# Minibinder variants against phospholipase A2

The binder covered a surface of mammalian phospholipase A2 where helices and neighbouring loops present phenylalanines and a tryptophan beside an arginine and a lysine.

Target sequence: MKVFRVLVVFASCLMAPTHSSFWQFQRMVKRITGRSAFFSYYGYGCYCGLGGKGTPVDDTDRCCLAHDCCYEKLKRLGCQPVLNSYQFRVANGTVLCECALGPGVCCLCGLRACECDKQSAYCFRESLPTYEKNFKQFFSSRPRCGRRKLQC

Starting binder, 94 residues: GLEEWLEELKKLDKKMYELLKEIPKDDRLYMRLKIALGFADMMVRYFVSKYEAAKRRGASEEELREIIEEAMENYEDFEKEYEKIKEEVEKKQQ

Predicted structure:
């Protein structure tokens, strides 16, 4: 039997949790909207923070549906968007996505995750006028969501 | 600076941990506070790592100050969340 050389691309593409999309998205939303993603958006409506179903309750919830769809597309391309690493800067209210590990294959999944997060951060900012804190039901009662999942 | 921020966050983290002991584990406030504690851990790891890496690179005083400013904005969100949970716990004990 020949010894196979295994290129561990996945391990080299993932950084410590501090640069993962999970944490970076929290930072990005705070910088763009002035609100904490975790304390303002997680558990909001039918699609924010947890897998979801039903009809989005408002514009903010539609942002989360679109973000879920964006991540699903990246998963189909072989990325792990929640865990993929990126860095970003904010200039004049605009997010500039950057590679966390420098140029290369790992950079693509990170940049794509950053783009999903960026569009959702903008969407949240544009939806602030209709944000309703009563739809934030983190660890309390859930909103009434239908059974039918909206297609991407 | 970073040491001042870290000391304040450690004080808040300790307060949150002590409050957690007062909440029944099947209460929704228990999980809410436990998740906030996990977030505090991630925040410490992120900002300490970022600041120290920037210092090693010889980053400008402005860049170092911006890191601390972001850290302080995040700390304020935690302090507000702690106070909300504390108020809810105190109402239930009455």
């Amino acid at each position: 039997m020949k010894v196979f050389r295994v290129l561990v691309v996945f391990a080299s593409c993932l950084m410590a949790p501090t640069h993962s999309s999970f944490w970076q998205f929290q930072r990005m939303v705070k910088r763009i909207t002035g609100r904490s993603a975790f304390f303002s958006y997680y558990g909001y409506g039918c699609y924010c923070g947890l897998g979801g179903k039903g009809t989005p309750v408002d514009d903010t919830d539609r942002c989360c549906l679109a973000h879920d769809c964006c991540y699903e597309k990246l998963k189909r391309l072989g990325c792990q968007p929640v865990l993929n690493s990126y860095q970003f800067r904010v200039a004049n209210g605009t997010v500039l996505c950057e590679c966390a590990l420098g140029p290369g294959v790992c950079c693509l999944c990170g940049l794509r995750a950053c783009e999903c997060d960026k569009q959702s951060a903008y969407c949240f900012r544009e939806s602030l006028p209709t944000y309703e804190k009563n739809f934030k039901q983190f660890f309390s009662s859930r909103p009434r969501c239908g059974r039918r999942k909206l297609q991407c | 600076g970073l040491e001042e921020w870290l000391e304040e966050l450690k004080k808040l983290d300790k307060k949150m941990y002590e409050l957690l002991k007062e909440i029944p584990k099947d209460d929704r406030l228990y999980m809410r506070l436990k998740i906030a504690l996990g977030f505090a851990d991630m925040m410490v790891r992120y900002f300490v790592s970022k600041y120290e890496a920037a210092k090693r690179r010889g980053a400008s005083e402005e860049e170092l100050r911006e890191i601390i400013e972001e850290a302080m904005e995040n700390y304020e969100d935690f302090e507000k969340e702690y106070e909300k949970i504390k108020e809810e716990v105190e109402k239930k004990q009455q």

Binder helix 2 lay along target F22, W23 and F38 and reached the loop residues F138 and F139, while helix 3 faced target R27, K30 and F39. Each variant was built on the running best and ranked against it. All structures and binding effects came from computation, with nothing measured.

## R28->E and E81->R

Binder R28 rested against target F139 and S140, hydrogen-bonding to the F139 backbone, and binder E81 touched target F39. The prediction was that recognition would deteriorate should both charges be reversed. No reliable complex emerged to show why, and the starting design stood.

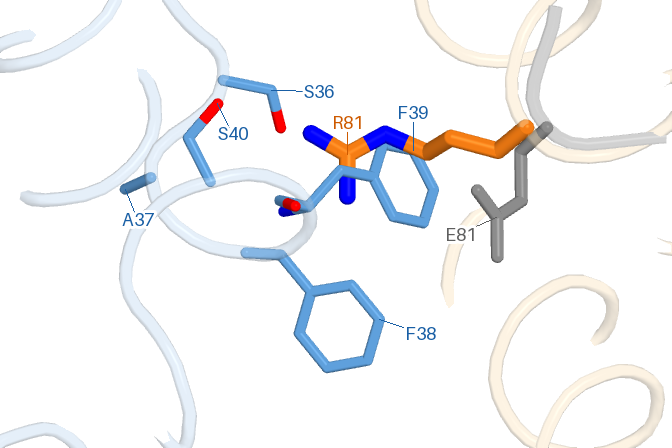
E81->R overlaid on the earlier pose, with the old side chain gray, the new one orange and target S36 to S40 blue. Each close-up shows one of several predicted models, with close polar atoms joined by dashes; the text counts only contacts that most of the models share.

## M31->V, E73->Q and D77->M

Binder M31 touched target F139, and binder E73 grazed target K30. Binder D77 formed a salt bridge with that lysine and contacted target S36 and F39. For this binder, the replacements were predicted to hinder binding. The pose was uncertain, but removing acidic groups beside the lysine was a plausible cost.

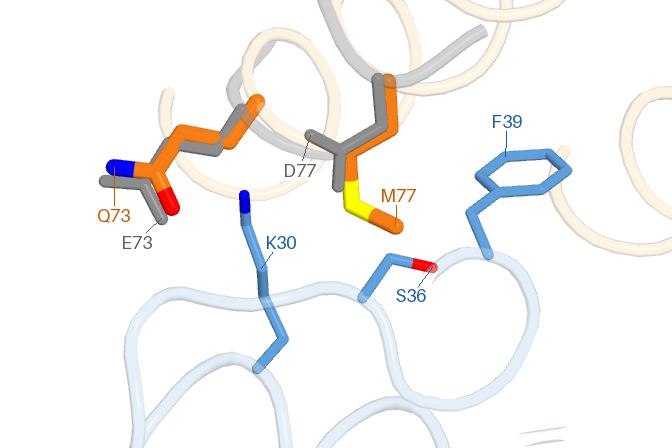
D77->M and E73->Q overlaid on the earlier pose, with target K30, S36 and F39.

## A36->L and L37->V

Neither binder residue had a lasting contact with the target. This variant's computed binding was weaker than that of the running best. It could not be placed reliably, and the contacts offered no explanation.

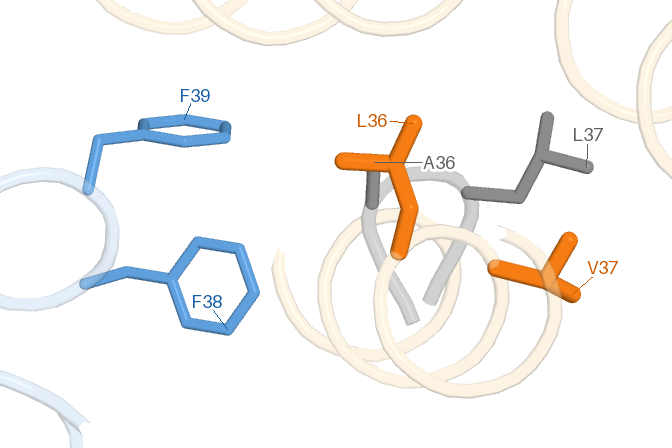
A36->L and L37->V with target F38 and F39.

## M31->K and I35->S

Binder M31 lay against target F139, and binder I35 against target F38, F138 and F139. The modeled complex suggested that the pair greatly tightened binding, and it became the running best.

Binder K31 now leaned on target F138, which binder S35 only brushed. Binder R32 also gained contact with target F138, and binder F78 with target F38. The small serine may have let longer neighbouring side chains settle against the aromatic loop, though neither replacement was tested alone.

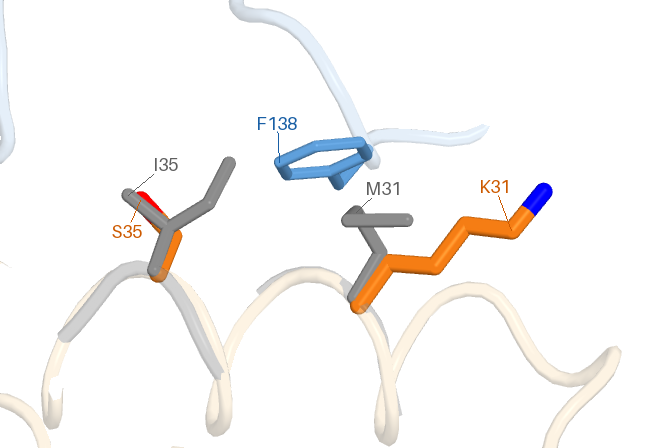
I35->S and M31->K with target F138, the old binder overlaid on the new pose.

## R28->E, G38->I and N74->D

Binder R28 touched target F138 and F139, while binder G38 and N74 had no stable partners. With these replacements, recognition was expected to deteriorate.

Binder I38 reached target F139 and binder D74 paired with target R27, but binder E28 and K31 lost their loop contacts, and binder R32 left target F139. Those losses may have outweighed the gains.

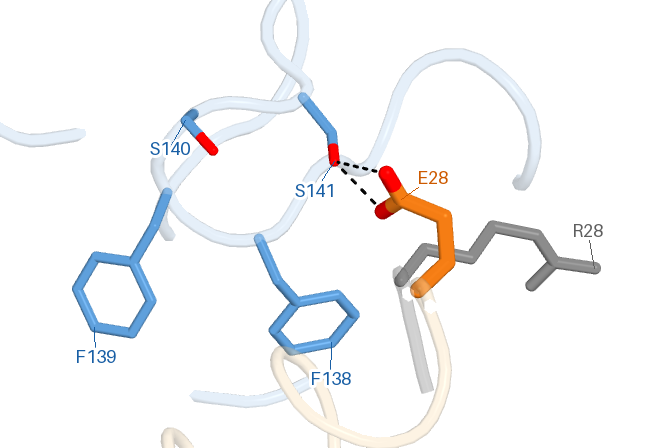
R28->E with target F138, F139, S140 and S141.

## R28->S and E70->Y

Binder R28 sat against target F138 and F139, and binder E70 formed a salt bridge with target R27. The pair was predicted to hinder binding severely. No dependable pose resulted, but serine's short reach and tyrosine's lack of charge could each have contributed.

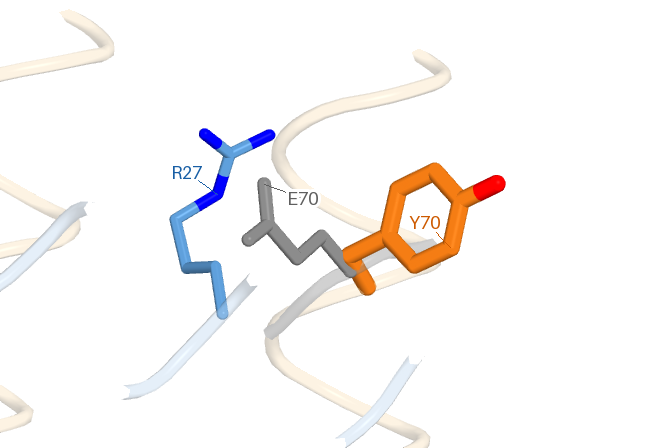
E70->Y overlaid on the earlier pose, with target R27.

## R28->E, A36->S and L37->V

Binder R28 contacted target F138 and F139, binder A36 now touched target F39, and binder L37 had no regular partner. Computed binding was far weaker than that of the running best. The placement was unresolved, although both R28->E and L37->V had appeared in earlier unfavorable variants.

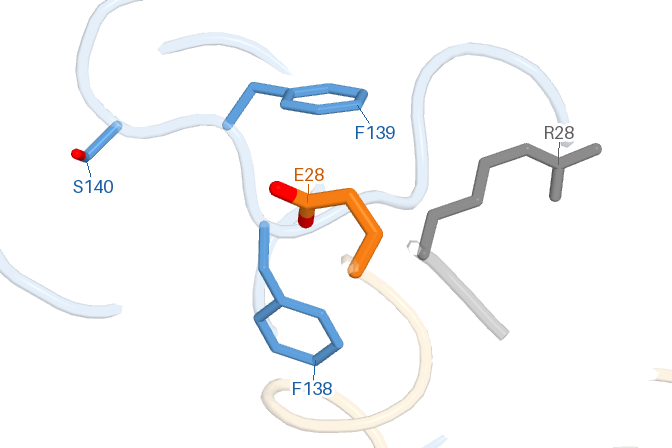
R28->E with target F138, F139 and S140.

## R32->K, Y46->F and D77->E

Binder R32 touched target F138 and F139. Binder Y46 lay on target T18 and W23, hydrogen-bonding to the T18 backbone, and binder D77 paired with target K30. Modeling suggested that these replacements greatly loosened binding.

No trustworthy pose was found. Even conservative replacements alter reach or hydrogen bonding, and the lost hydroxyl, lost guanidinium or longer acid might have mattered.

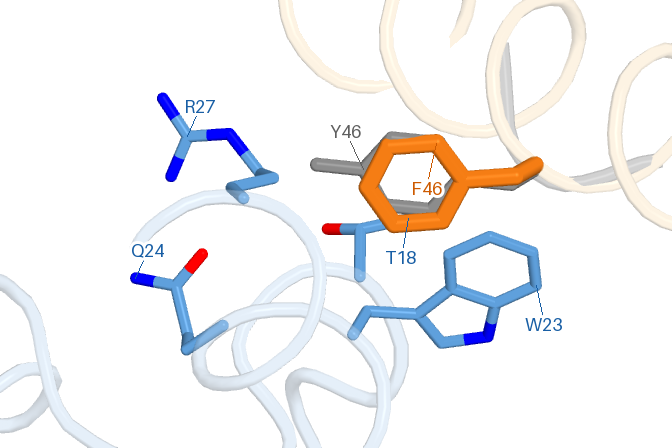
Y46->F overlaid on the earlier pose, with target T18, W23, Q24 and R27.

## R32->Y and Y46->Q

Binder R32 rested on target F138 and F139, and binder Y46 on target T18 and W23. Recognition was predicted to improve with both replaced, and they were carried forward.

The pose shifted. Binder Y32 kept both phenylalanines and hydrogen-bonded to target K136, while binder Q46 kept target W23 and bonded to the target P17 backbone. Binder R28 bonded to the target Q137 backbone, though near the like charge of target R142, and binder L29 reached target F139. Fuller engagement of this loop may explain the gain.

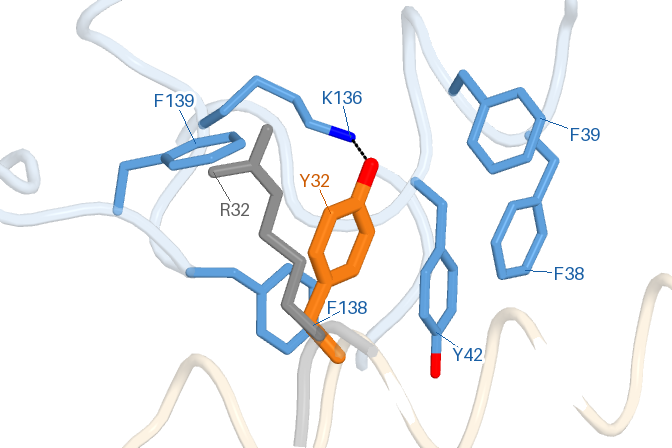
R32->Y with target K136, F138 and F139, the old binder overlaid on the new pose.

## R28->E and F47->Y

Binder R28 engaged target Q137 and F138 near R142, and binder F47 touched target W23. For this binder, the pair was predicted to hinder binding.

Binder E28 formed a salt bridge with target R142, and binder Y47 stayed on the tryptophan. The charge match apparently did not repay the loss of the arginine's contacts and of binder L29's contact with target F139.

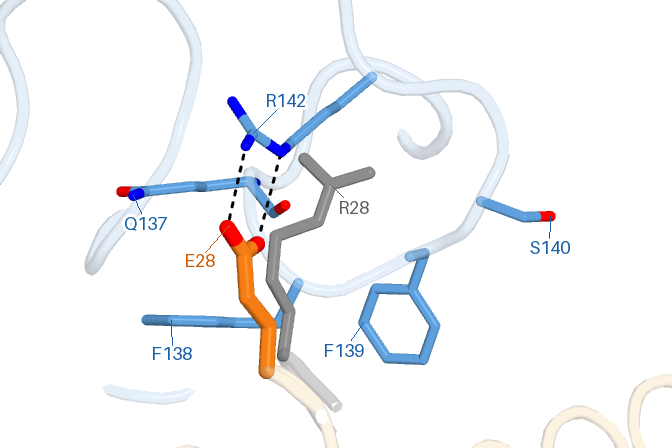
R28->E with target Q137, F138, F139 and R142.

## R28->P and Y32->R

Binder R28 hydrogen-bonded to the target Q137 backbone and binder Y32 to target K136, with both touching target F138. This variant's predicted binding was far weaker than the running best's. Its pose was undetermined, but proline lacks a backbone amide hydrogen and may have disturbed helix 2 as well as removing the arginine's contacts.

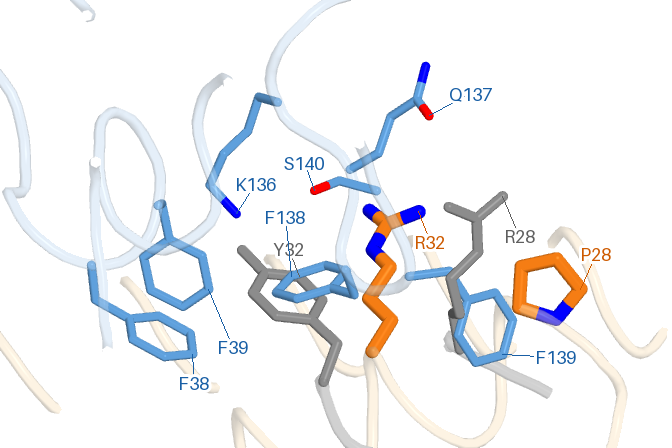
Y32->R and R28->P with target F38, F39 and K136 to S140.

## M42->I and E70->W

Binder M42 lay across target F22 and W23, and binder E70 paired with target R27. The modeled complex suggested much looser binding.

Binder I42 only skimmed target W23, which also lost binder F39, and binder W70 leaned on target R27 without a salt bridge. Branched isoleucine probably fitted less well than flexible methionine, and tryptophan could not offset the arginine's charge.

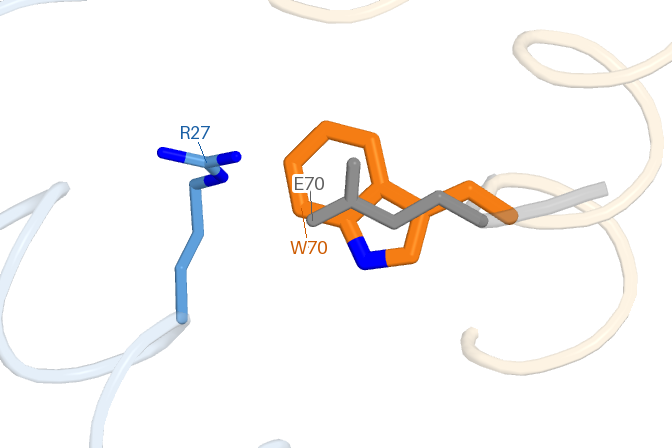
E70->W with target R27.

## A40->S, Q46->Y and F78->L

Binder A40 had no persistent contact, binder Q46 engaged target P17 and W23, and binder F78 touched target F39. Should all three be replaced, recognition was expected to improve, so this variant became the running best.

Binder Y46 lay on target W23 and hydrogen-bonded to target R27, binder L78 kept target F39, and binder S40 remained unengaged. Binder F39 gained target F22 and F39 while losing target Q26. Better aromatic packing was a possible cause.

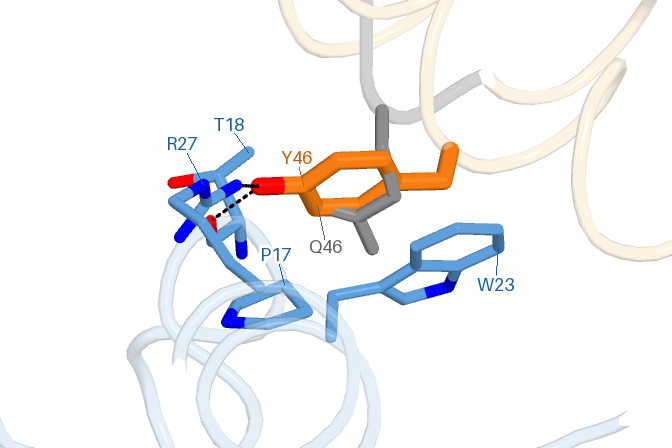
Q46->Y with target P17, T18, W23 and R27.

## M42->W, Y46->K and F47->I

Binder M42 touched target F22, while binder Y46 and F47 met target W23, the tyrosine also bonding to target R27. The replacements were predicted to hinder binding greatly.

All three new side chains touched target W23, but binder F39 and M43 lost it, and binder K46 bonded to the target P17 backbone instead of R27. The bulky binder W42 may have crowded out its neighbours.

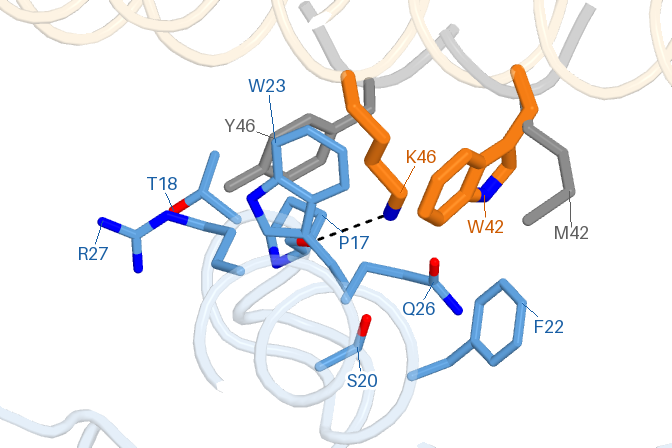
Y46->K and M42->W with target P17, F22, W23, Q26 and R27.

## E73->D, D77->I and E88->N

Binder E73 touched target K30, binder D77 formed a salt bridge with it, and binder E88 contacted target F139. Computed binding fell far below that of the running best.

Binder I77 kept target F39 and binder N88 kept target F139, but neither binder D73 nor I77 held the lysine. Binder E70 also lost its bridge to target R27, making lost charge pairing the likely cause.

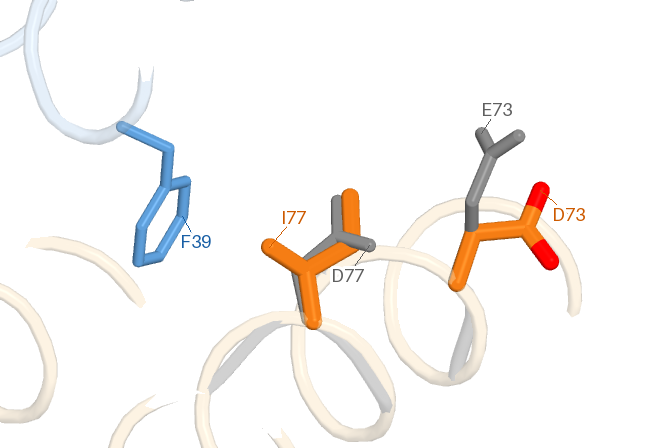
D77->I and E73->D with target F39, the old binder overlaid on the new pose.

## I23->L, Y32->R and A36->S

Binder I23, in a loop, had no consistent target contact. Binder Y32 engaged target K136 and F138, and binder A36 grazed target F38 and F39. The modeled complex suggested tighter binding, and the replacements were kept.

Binder R32 spanned target F138 and F139 without the K136 bond, binder S36 brushed target F39, and binder L23 stayed unengaged. Binder E88 lost target F139. These contacts did not clearly explain the gain, but Y32->R and A36->S had each appeared in a much poorer variant, so context evidently mattered.

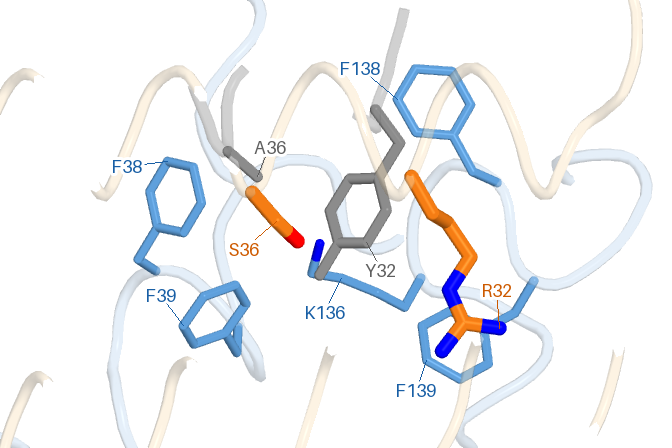
Y32->R and A36->S with target F38, F39, K136, F138 and F139.

## The combination of I23->L, M31->K, I35->S, A36->S, A40->S and F78->L

The overall best carried these replacements, with binder R32 and Y46 restored. Its interface was modeled with confidence, and its predicted binding was far stronger than the start's.

Final sequence: GLEEWLEELKKLDKKMYELLKELPKDDRLYKRLKSSLGFSDMMVRYFVSKYEAAKRRGASEEELREIIEEAMENYEDLEKEYEKIKEEVEKKQQ

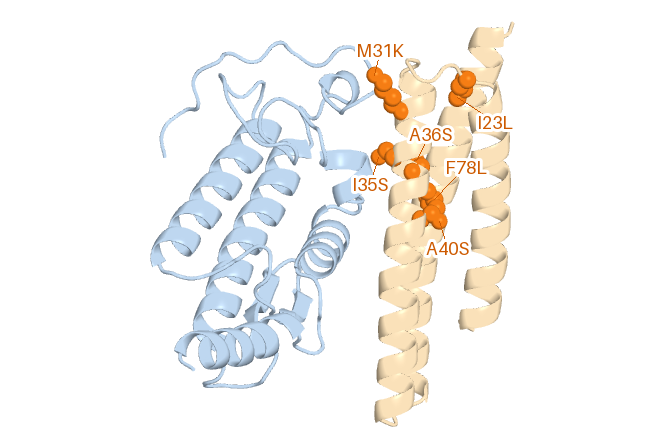
The whole final complex, with the target pale blue, the binder pale orange and side chains that differ from the start as orange spheres.

Against the target's F138 and F139 loop, the predictions favored long side chains with aliphatic stems and polar tips: binder R28, K31 and R32, with tyrosine also workable at 32 and a small serine at 35. Over target F22 and W23 they favored aromatic rings and flexible methionines, namely binder F39, M42, M43, Y46 and F47. On helix 3 they favored acidic E70 and D77 opposite target R27 and K30, with binder L78 and E81 against target F39.

The predictions argued against replacing binder R28, altering E70 or D77, or putting a branched or bulky residue at binder position 42. Every variant that did so fared worse, although each also carried other replacements.